Side-chain replacements in an antibody Fv against an acyl carrier protein

The site on this Oscillospiraceae acyl carrier protein posed a problem of mixed chemistry: its helices and loops scatter hydrophobic side chains among many carboxylates. A binder had to cover the former without leaving the latter stripped of water and unpaired. All structures and outcomes here came from computation, and no affinity was measured.

Target: MSVEEIFQTMSELVAEQFAMEPAEVTMDTSFEEDLGADSVDLVDLVMAMEEEFEVGEIQEEDLKTLKTVGDAVNYIASKVKS

Starting Fv: VH: EVQLVQSGAEVKKPGASVKVSCKASGYRSKPYIMYWVRQAPGQGLEWIGEIISGNGETNFNEKFKSRATLTVDTSTSTAYLELSSLRSEDTAVYYCARGSGLAYWGQGTLVTVSS VL: DIQMTQSPSSLSASVGDRVTITCKASQNISSKLAWFQQKPGKAPKGLIRSASILLSGVPSRFSGSGSGTDFTLTISSLQPEDFATYYCQQSYSDSWTFGQGTKVEIK

Backbone model:
Amino acid sequence: MSVEEIFQTMSELVAEQFAMEPAEVTMDTSFEEDLGADSVDLVDLVMAMEEEFEVGEIQEEDLKTLKTVGDAVNYIASKVKS
Amino acid sequence: EVQLVQSGAEVKKPGASVKVSCKASGYRSKPYIMYWVRQAPGQGLEWIGEIISGNGETNFNEKFKSRATLTVDTSTSTAYLELSSLRSEDTAVYYCARGSGLAYWGQGTLVTVSS
Amino acid sequence: DIQMTQSPSSLSASVGDRVTITCKASQNISSKLAWFQQKPGKAPKGLIRSASILLSGVPSRFSGSGSGTDFTLTISSLQPEDFATYYCQQSYSDSWTFGQGTKVEIK
């Protein structure tokens, strides 16, 4: 999958969970600051990411680095290439 | 379009059990957290608990923990709340909800418990 | 449990009025507060999460503010479709609680 395809899918997942339009999501969208995500919200999103992209269980160490939608997209891009 | 469609109204006697269903459709995200909330007639909202569809993990309001069971059938995208040992105080509309901030709600299921 | 106390319990207002509803938490809940609208016979509808973030499809006349223990929902210019009961809800603790509700009625 290309970075653009990953971003499109990620935007749909985020928009659905947070009740927003996909077009409102950008690579710079912050989970905490822009979306107000708490730990339960992130668990919900991470489950969706793992299933959608088939990347296996995302480790807690890596989860802590995912501050923006762009971080999540780049993380998935690195995993689907390996 | 995203929807949560719940089962129909139920009338039960004290001591019985009820099982309310909530079918999700139109959602892209397949694993999810389903929340359950109730509202007694003329009263406010009360959180019951939640279930993670992928692994079945649950978290309950302590008030309900001994009597409530939450399950999910992922093949049908349907979540279930079962409440046992019903009392008249359990008469309420029962709602399922999902999404951050409880963004999406089912239409509600009235459960009436009367002798 | 964290008690959520709304004020007032009810109010009467006219179309076009500015309406303010407050919600007070019994302890600091940071910004972990949501607001809901409910019309008779209908399920609640989400308005605001995280104290101030407006959900998609919610009119811009709705706004939320506050952090810590004191929170406010404001409707800048009340419309006929805004007559409903409003609830706040904290998600800070593992045991979520709702305010008792504020009924907004037409004057």
């Amino acid at each position: 999958m290309s970075v653009e395809e990953i971003f499109q899918t990620m935007s749909e997942l985020v928009a659905e969970q947070f009740a927003m339009e996909p077009a409102e999501v950008t690579m710079d969208t912050s989970f905490e600051e822009d979306l107000g995500a708490d730990s339960v919200d992130l668990v919900d999103l991470v489950m969706a990411m793992e299933e959608e992209f088939e990347v296996g269980e995302i480790q807690e160490e890596d989860l802590k680095t995912l501050k923006t939608v762009g971080d999540a997209v780049n993380y998935i891009a690195s995993k689907v290439k390996s | 379009e995203v929807q949560l469609v719940q089962s129909g109204a139920e009338v039960k006697k004290p001591g019985a059990s009820v099982k309310v269903s909530c079918k999700a459709s139109g959602y892209r995200s397949k694993p999810y957290i389903m929340y359950w909330v109730r509202q007694a007639p003329g009263q406010g909202l009360e959180w019951i608990g939640e279930i993670i569809s992928g692994n079945g993990e649950t978290n309950f309001n302590e008030k309900f923990k001994s009597r409530a069971t939450l399950t999910v059938d992922t093949s049908t995208s349907t979540a279930y709340l079962e409440l046992s040992s019903l009392r008249s105080e359990d008469t309420a509309v029962y709602y399922c909800a999902r999404g951050s901030g409880l963004a999406y709600w089912g239409q509600g299921t009235l459960v009436t418990v009367s002798s | 449990d964290i008690q959520m106390t709304q004020s007032p319990s009810s109010l009467s207002a006219s179309v076009g009025d500015r309406v303010t509803i407050t919600c007070k938490a019994s302890q600091n809940i940071s910004s972990k507060l949501a607001w809901f609208q409910q019309k008779p016979g209908k399920a609640p509808k989400g308005l605001i999460r995280s104290a101030s973030i407006l959900l998609s499809g919610v009119p811009s006349r709705f706004s939320g503010s506050g952090s810590g223990t004191d929170f406010t929902l404001t409707i800048s210019s009340l419309q006929p479709e805004d007559f409903a009961t409003y609830y706040c809800q904290q998600s800070y603790s593992d045991s979520w609680t709702f305010g008792q509700g504020t009924k907004v009625e037409i004057k």

Numbering runs sequentially along each chain. Binder residues are labelled heavy-chain or light-chain; all others belong to the target. The starting Fv was the first incumbent, or best design so far.

Design 1. Heavy-chain Y32E+Y35E replaced tyrosines that grazed D44 and M47, and V40, respectively. With this pair included, the binder was predicted to underperform the incumbent. Heavy-chain E32 made a backbone hydrogen bond to D44 and lay against M47, but sat near E51, suggesting charge repulsion.

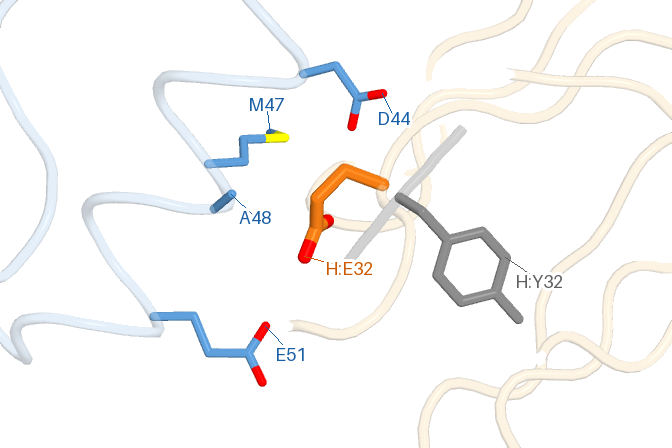
Heavy-chain Y32E with D44, M47, A48 and E51, showing the old side chain in gray, the new in orange and target residues in blue. Only one of the repeated predictions is pictured each time, with dashes for its possible hydrogen bonds; some don't hold up in repeat predictions, and the text doesn't count them.

Design 2. Heavy-chain Y104R and light-chain R49N+S56I replaced, in order, hydrogen-bond partners of the E16 backbone, the L35 backbone, and A19 and E21. The variant was predicted to bind far less avidly than the incumbent. All those bonds vanished, as did light-chain R49's packing on F18. Light-chain I56 touched M20 and E24, apparently a poor substitute.

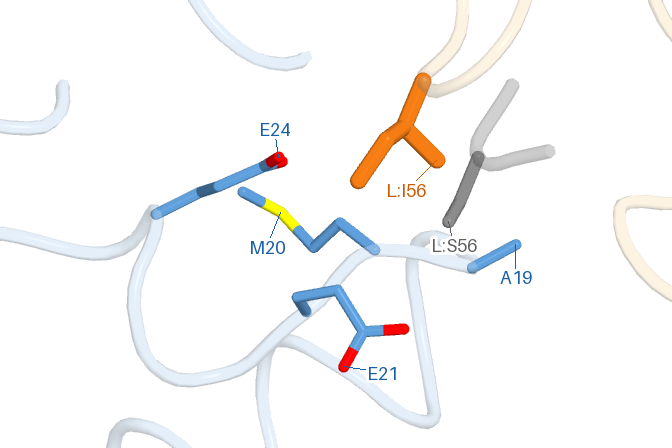
Light-chain S56I beside A19, M20, E21 and E24.

Design 3. Heavy-chain S100A+A103G altered a CDR-H3 serine hydrogen-bonded to Q17 and D41, and an alanine brushing A19. The pair was expected to lower affinity. Heavy-chain A100 kept the backbone bond to Q17 and contact with F18, but losing the hydroxyl's bonds was a plausible cost. The glycine made no steady contact.

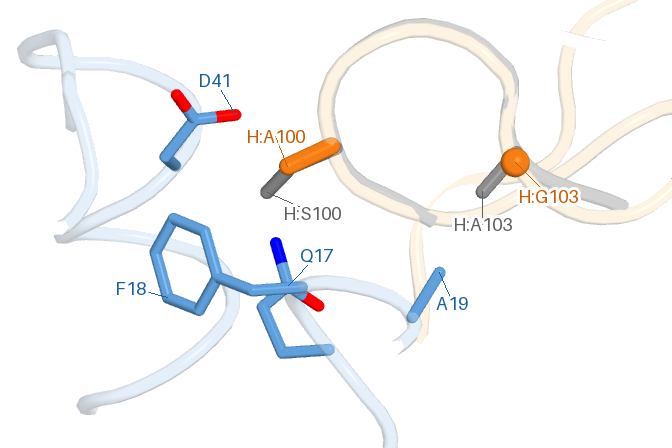
Heavy-chain S100A+A103G with Q17, F18, A19 and D41.

Design 4. Heavy-chain R98Q and light-chain R49M removed a salt bridge to E16 and a framework arginine engaging F18 and L35. Versus the incumbent, predicted binding was far worse. No reliable pose emerged, though losing two positive charges against an acidic surface offered a likely explanation.

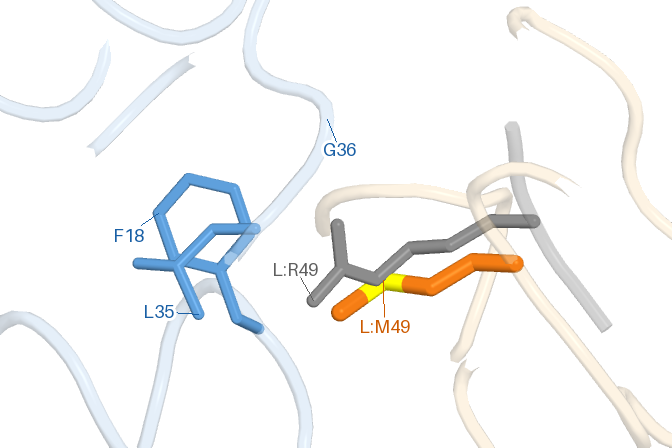
Light-chain R49M with F18, L35 and G36.

Design 5. Heavy-chain Y104T and light-chain R49I replaced the tyrosine over E16 and A19 and the arginine at F18 and L35. Here predicted binding fell sharply. The complex could not be modelled confidently; the shorter side chains probably could not reach the backbone groups their predecessors had bonded.

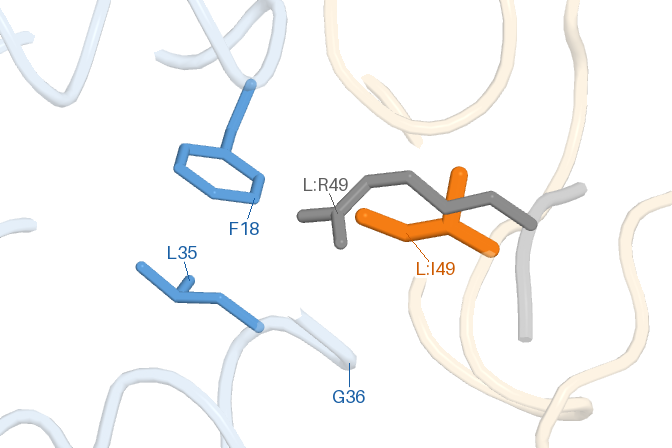
Light-chain R49I near F18, L35 and G36.

Design 6. Heavy-chain Y27P and light-chain I53T+L55F changed residues that lay against E16, rested on L35, and skimmed F18 and A19, respectively. They left a weaker predicted binder. Light-chain F55 packed against A19, but the proline lost E16 and the threonine merely brushed D34. Reduced coverage of E16 and L35 may have outweighed the gains.

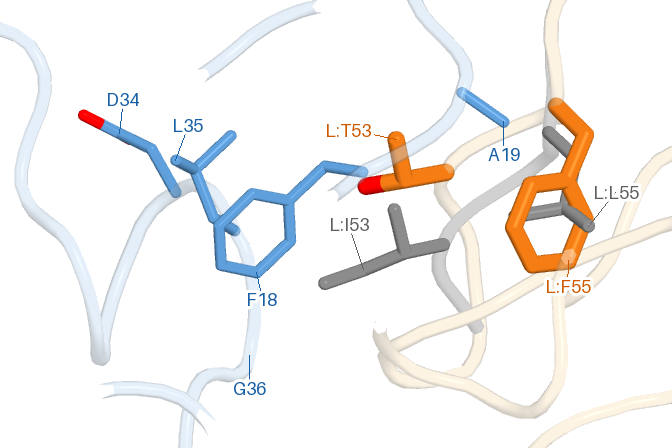
Light-chain I53T+L55F with F18, A19, D34, L35 and G36.

Design 7. Heavy-chain I52L and light-chain S31Y+K32E replaced an isoleucine on M47, a serine without steady contact, and a lysine grazing A37 and D38. With these included, the binder was predicted to outbind the incumbent, and all were carried forward. The leucine retained M47, while light-chain Y31 covered G36 and hydrogen-bonded to the A37 backbone. That added loop contact perhaps offset placing light-chain E32 against the like-charged D38.

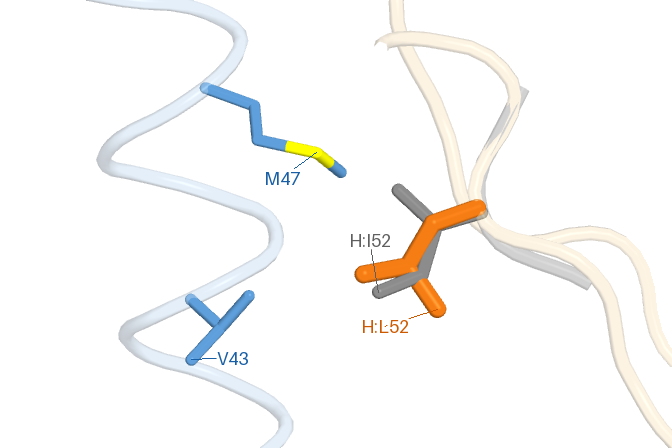
Heavy-chain I52L beside V43 and M47.

Design 8. Heavy-chain K30R+P31S changed a lysine just reaching E51 and a proline resting on M47, A48 and E51. The variant was predicted to bind about as well as the incumbent, which stayed. The arginine settled against E51 and the serine kept M47 and E51, but the A48 contact and heavy-chain S29's bond to E16 disappeared, apparently an even trade.

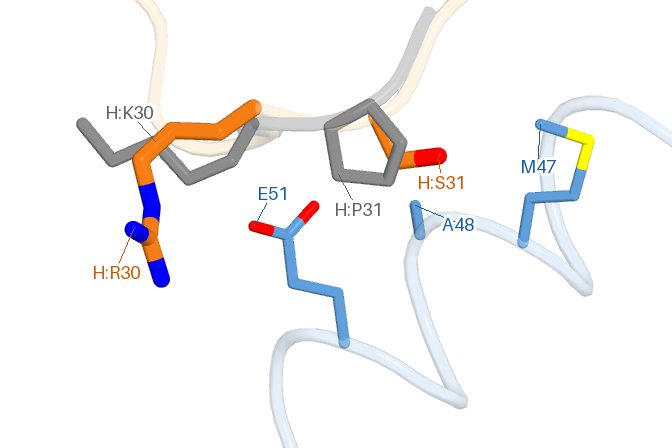
Heavy-chain K30R+P31S with M47, A48 and E51.

Design 9. Heavy-chain G54R+N55Y enlarged two CDR-H2 residues that lacked steady target contact. The pair was expected to raise affinity, and this became the incumbent. The arginine formed salt bridges with E50 and E51, the tyrosine hydrogen-bonded to E50, and both leaned on M47. Covering the methionine while pairing its acidic neighbours probably explained the gain.

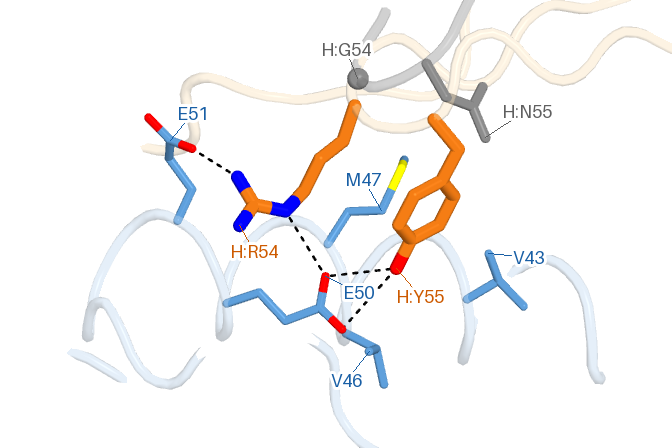
Heavy-chain G54R+N55Y with V43, V46, M47, E50 and E51.

Design 10. Heavy-chain P31S+A103L and light-chain Y31K replaced the proline on M47, A48 and E51, the alanine near A19, and the tyrosine at G36 and A37. Versus the incumbent, predicted binding was about equal, so none was kept. The serine hydrogen-bonded to E51 and the leucine reached F18 and A19. These gains perhaps balanced the lysine's lack of contact and light-chain S56's lost bond to A19.

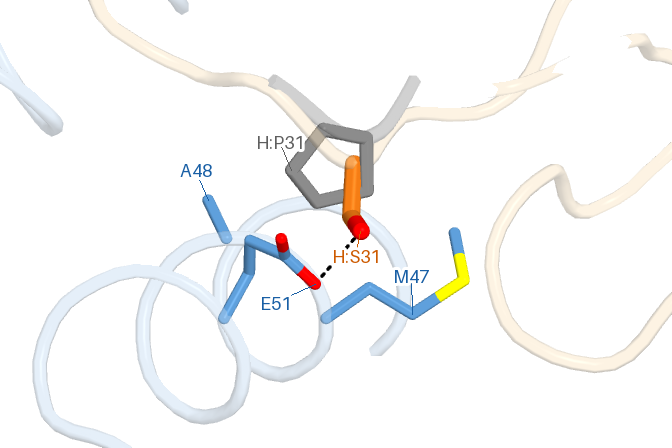
Heavy-chain P31S near M47, A48 and E51.

Design 11. Heavy-chain P31S and light-chain W96L replaced that same proline and a CDR-L3 tryptophan without steady target contact. Here predicted binding rose, and both were carried forward. The serine touched M47 and E51, heavy-chain I33 gained a backbone bond to D44, and heavy-chain Y55 packed against E50. The leucine made no steady contact, and the serine had appeared in two neutral designs, so the contacts left the cause unclear.

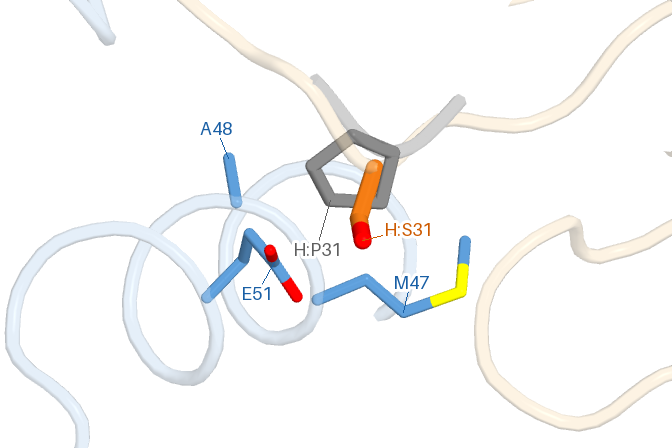
Heavy-chain P31S with M47, A48 and E51.

Design 12. Heavy-chain S31L+R54G and light-chain E32Y replaced the serine on M47 and E51, the arginine bridging E50 and E51, and the glutamate at D38. They left a weaker predicted binder. The leucine and tyrosine retained their predecessors' partners, but glycine surrendered both salt bridges. That loss probably exceeded any relief of repulsion at D38.

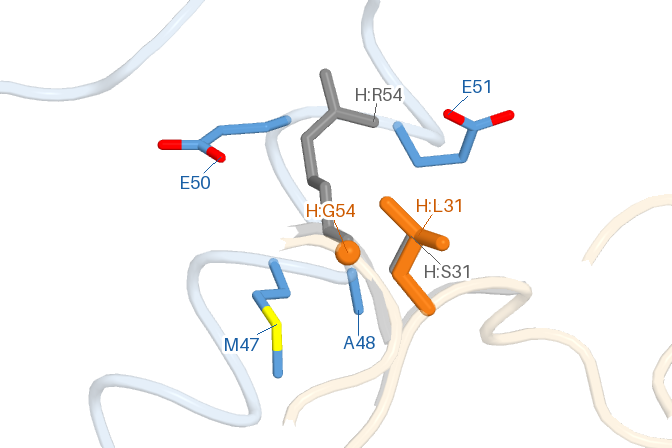
Heavy-chain S31L+R54G with M47, A48, E50 and E51.

Design 13. Heavy-chain S31E+S100A and light-chain S50R replaced serines contacting M47 and E51, Q17 and D41, and G36, respectively. With these included, the binder was predicted to fall short of the incumbent. The arginine preserved the G36 contacts, but light-chain Y31 lost its hold on that loop. Glutamate beside E51 and the missing hydroxyl bonds to Q17 and D41 were also likely liabilities.

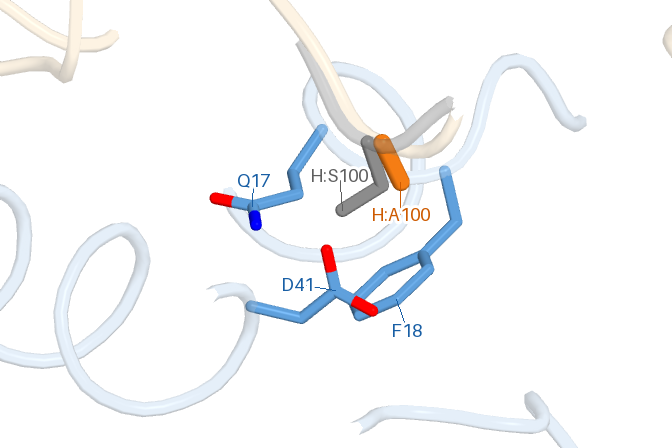
Heavy-chain S100A beside Q17, F18 and D41.

Design 14. Heavy-chain L52N and light-chain S91K changed the leucine on M47 and a serine grazing D38. The variant was predicted to bind less avidly than the incumbent. The lysine formed salt bridges with D38 and D41, yet heavy-chain R54 lost its bridge to E51. Asparagine still touched M47 but probably suited the nonpolar methionine less well.

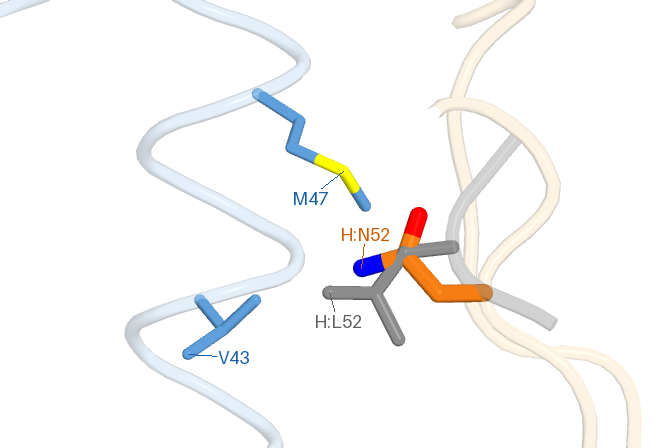
Heavy-chain L52N with V43 and M47.

Design 15. Heavy-chain S31I+L52K and light-chain Y31R replaced two residues on M47 and the tyrosine at G36 and A37. The combination was expected to lower affinity greatly. None of the new side chains held steady contact, and heavy-chain R54 no longer packed against E50 or E51. Added positive charge apparently could not replace close hydrophobic fit.

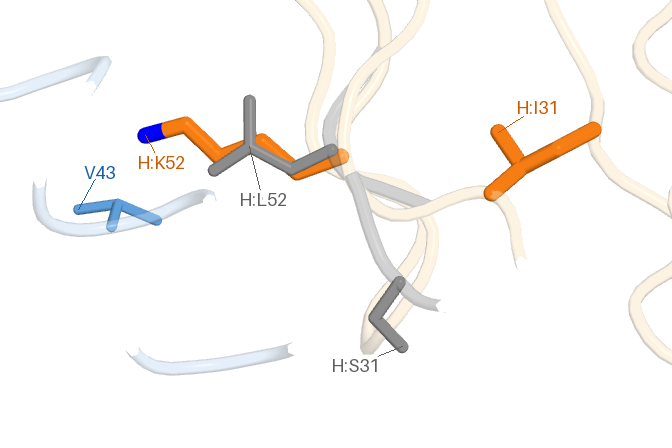
Heavy-chain S31I+L52K near V43, with the old binder laid onto the new pose.

Design 16. Heavy-chain R28Q+S31Y+Y104E replaced an arginine bridging E12 and E52, the serine on M47 and E51, and the tyrosine at E16. Versus the incumbent, predicted binding was far worse. The new tyrosine kept the serine's partners, but glutamine traded the salt bridges for a hydrogen bond to E52, and glutamate left the interface. Both charge changes were probably unfavorable at this acidic site.

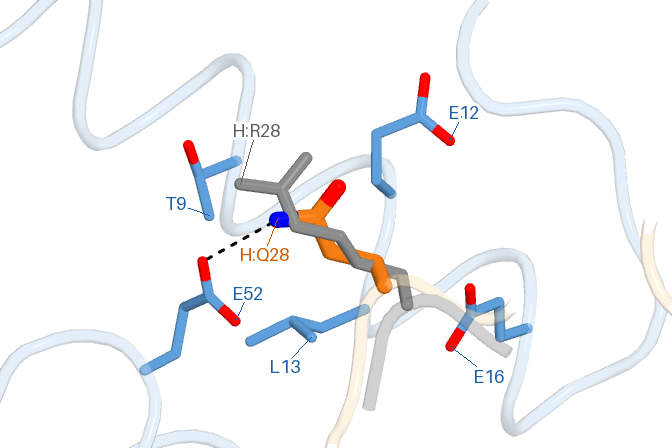
Heavy-chain R28Q with T9, E12, L13, E16 and E52.

Design 11 was the overall best, carrying heavy-chain P31S+I52L+G54R+N55Y and light-chain S31Y+K32E+W96L. Its interface was confidently modelled, and it was predicted to bind far better than the starting Fv.

Final Fv: VH: EVQLVQSGAEVKKPGASVKVSCKASGYRSKSYIMYWVRQAPGQGLEWIGEILSRYGETNFNEKFKSRATLTVDTSTSTAYLELSSLRSEDTAVYYCARGSGLAYWGQGTLVTVSS VL: DIQMTQSPSSLSASVGDRVTITCKASQNISYELAWFQQKPGKAPKGLIRSASILLSGVPSRFSGSGSGTDFTLTISSLQPEDFATYYCQQSYSDSLTFGQGTKVEIK

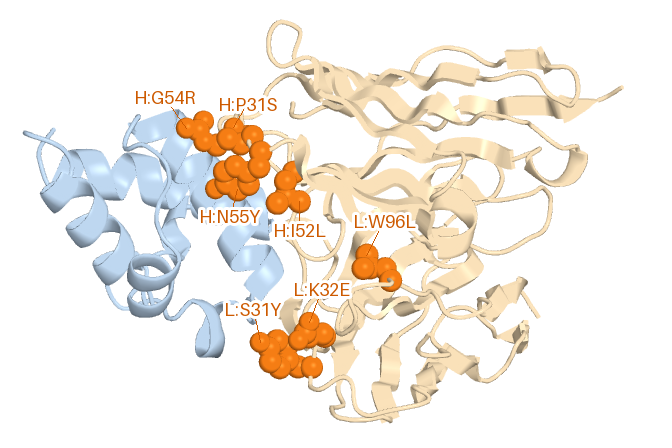
The final complex, with the target pale blue, the binder pale orange and side chains differing from the start as orange spheres.

Because replacements came in groups, individual contributions remained inferences. The predictions favored arginines positioned at the target's carboxylates: heavy-chain R28 at E12 and E52, heavy-chain R98 at E16, and heavy-chain R54 at E50 and E51. Around M47, they favored nonpolar cover from heavy-chain I33 and L52, with heavy-chain Y55 also bonding to E50.

Elsewhere they favored hydrogen bonding combined with packing: the small hydroxyl of heavy-chain S100 at Q17 and D41, light-chain S56 along A19 to E21, and light-chain Y31 at G36 and A37. Heavy-chain Y104 at E16 and light-chain R49 at F18 and L35 appeared especially worth keeping, since every design replacing either had a large predicted loss. The predictions argued against glutamate near E51, polar replacements at heavy-chain position 52, and adding positive charge at the expense of existing packing.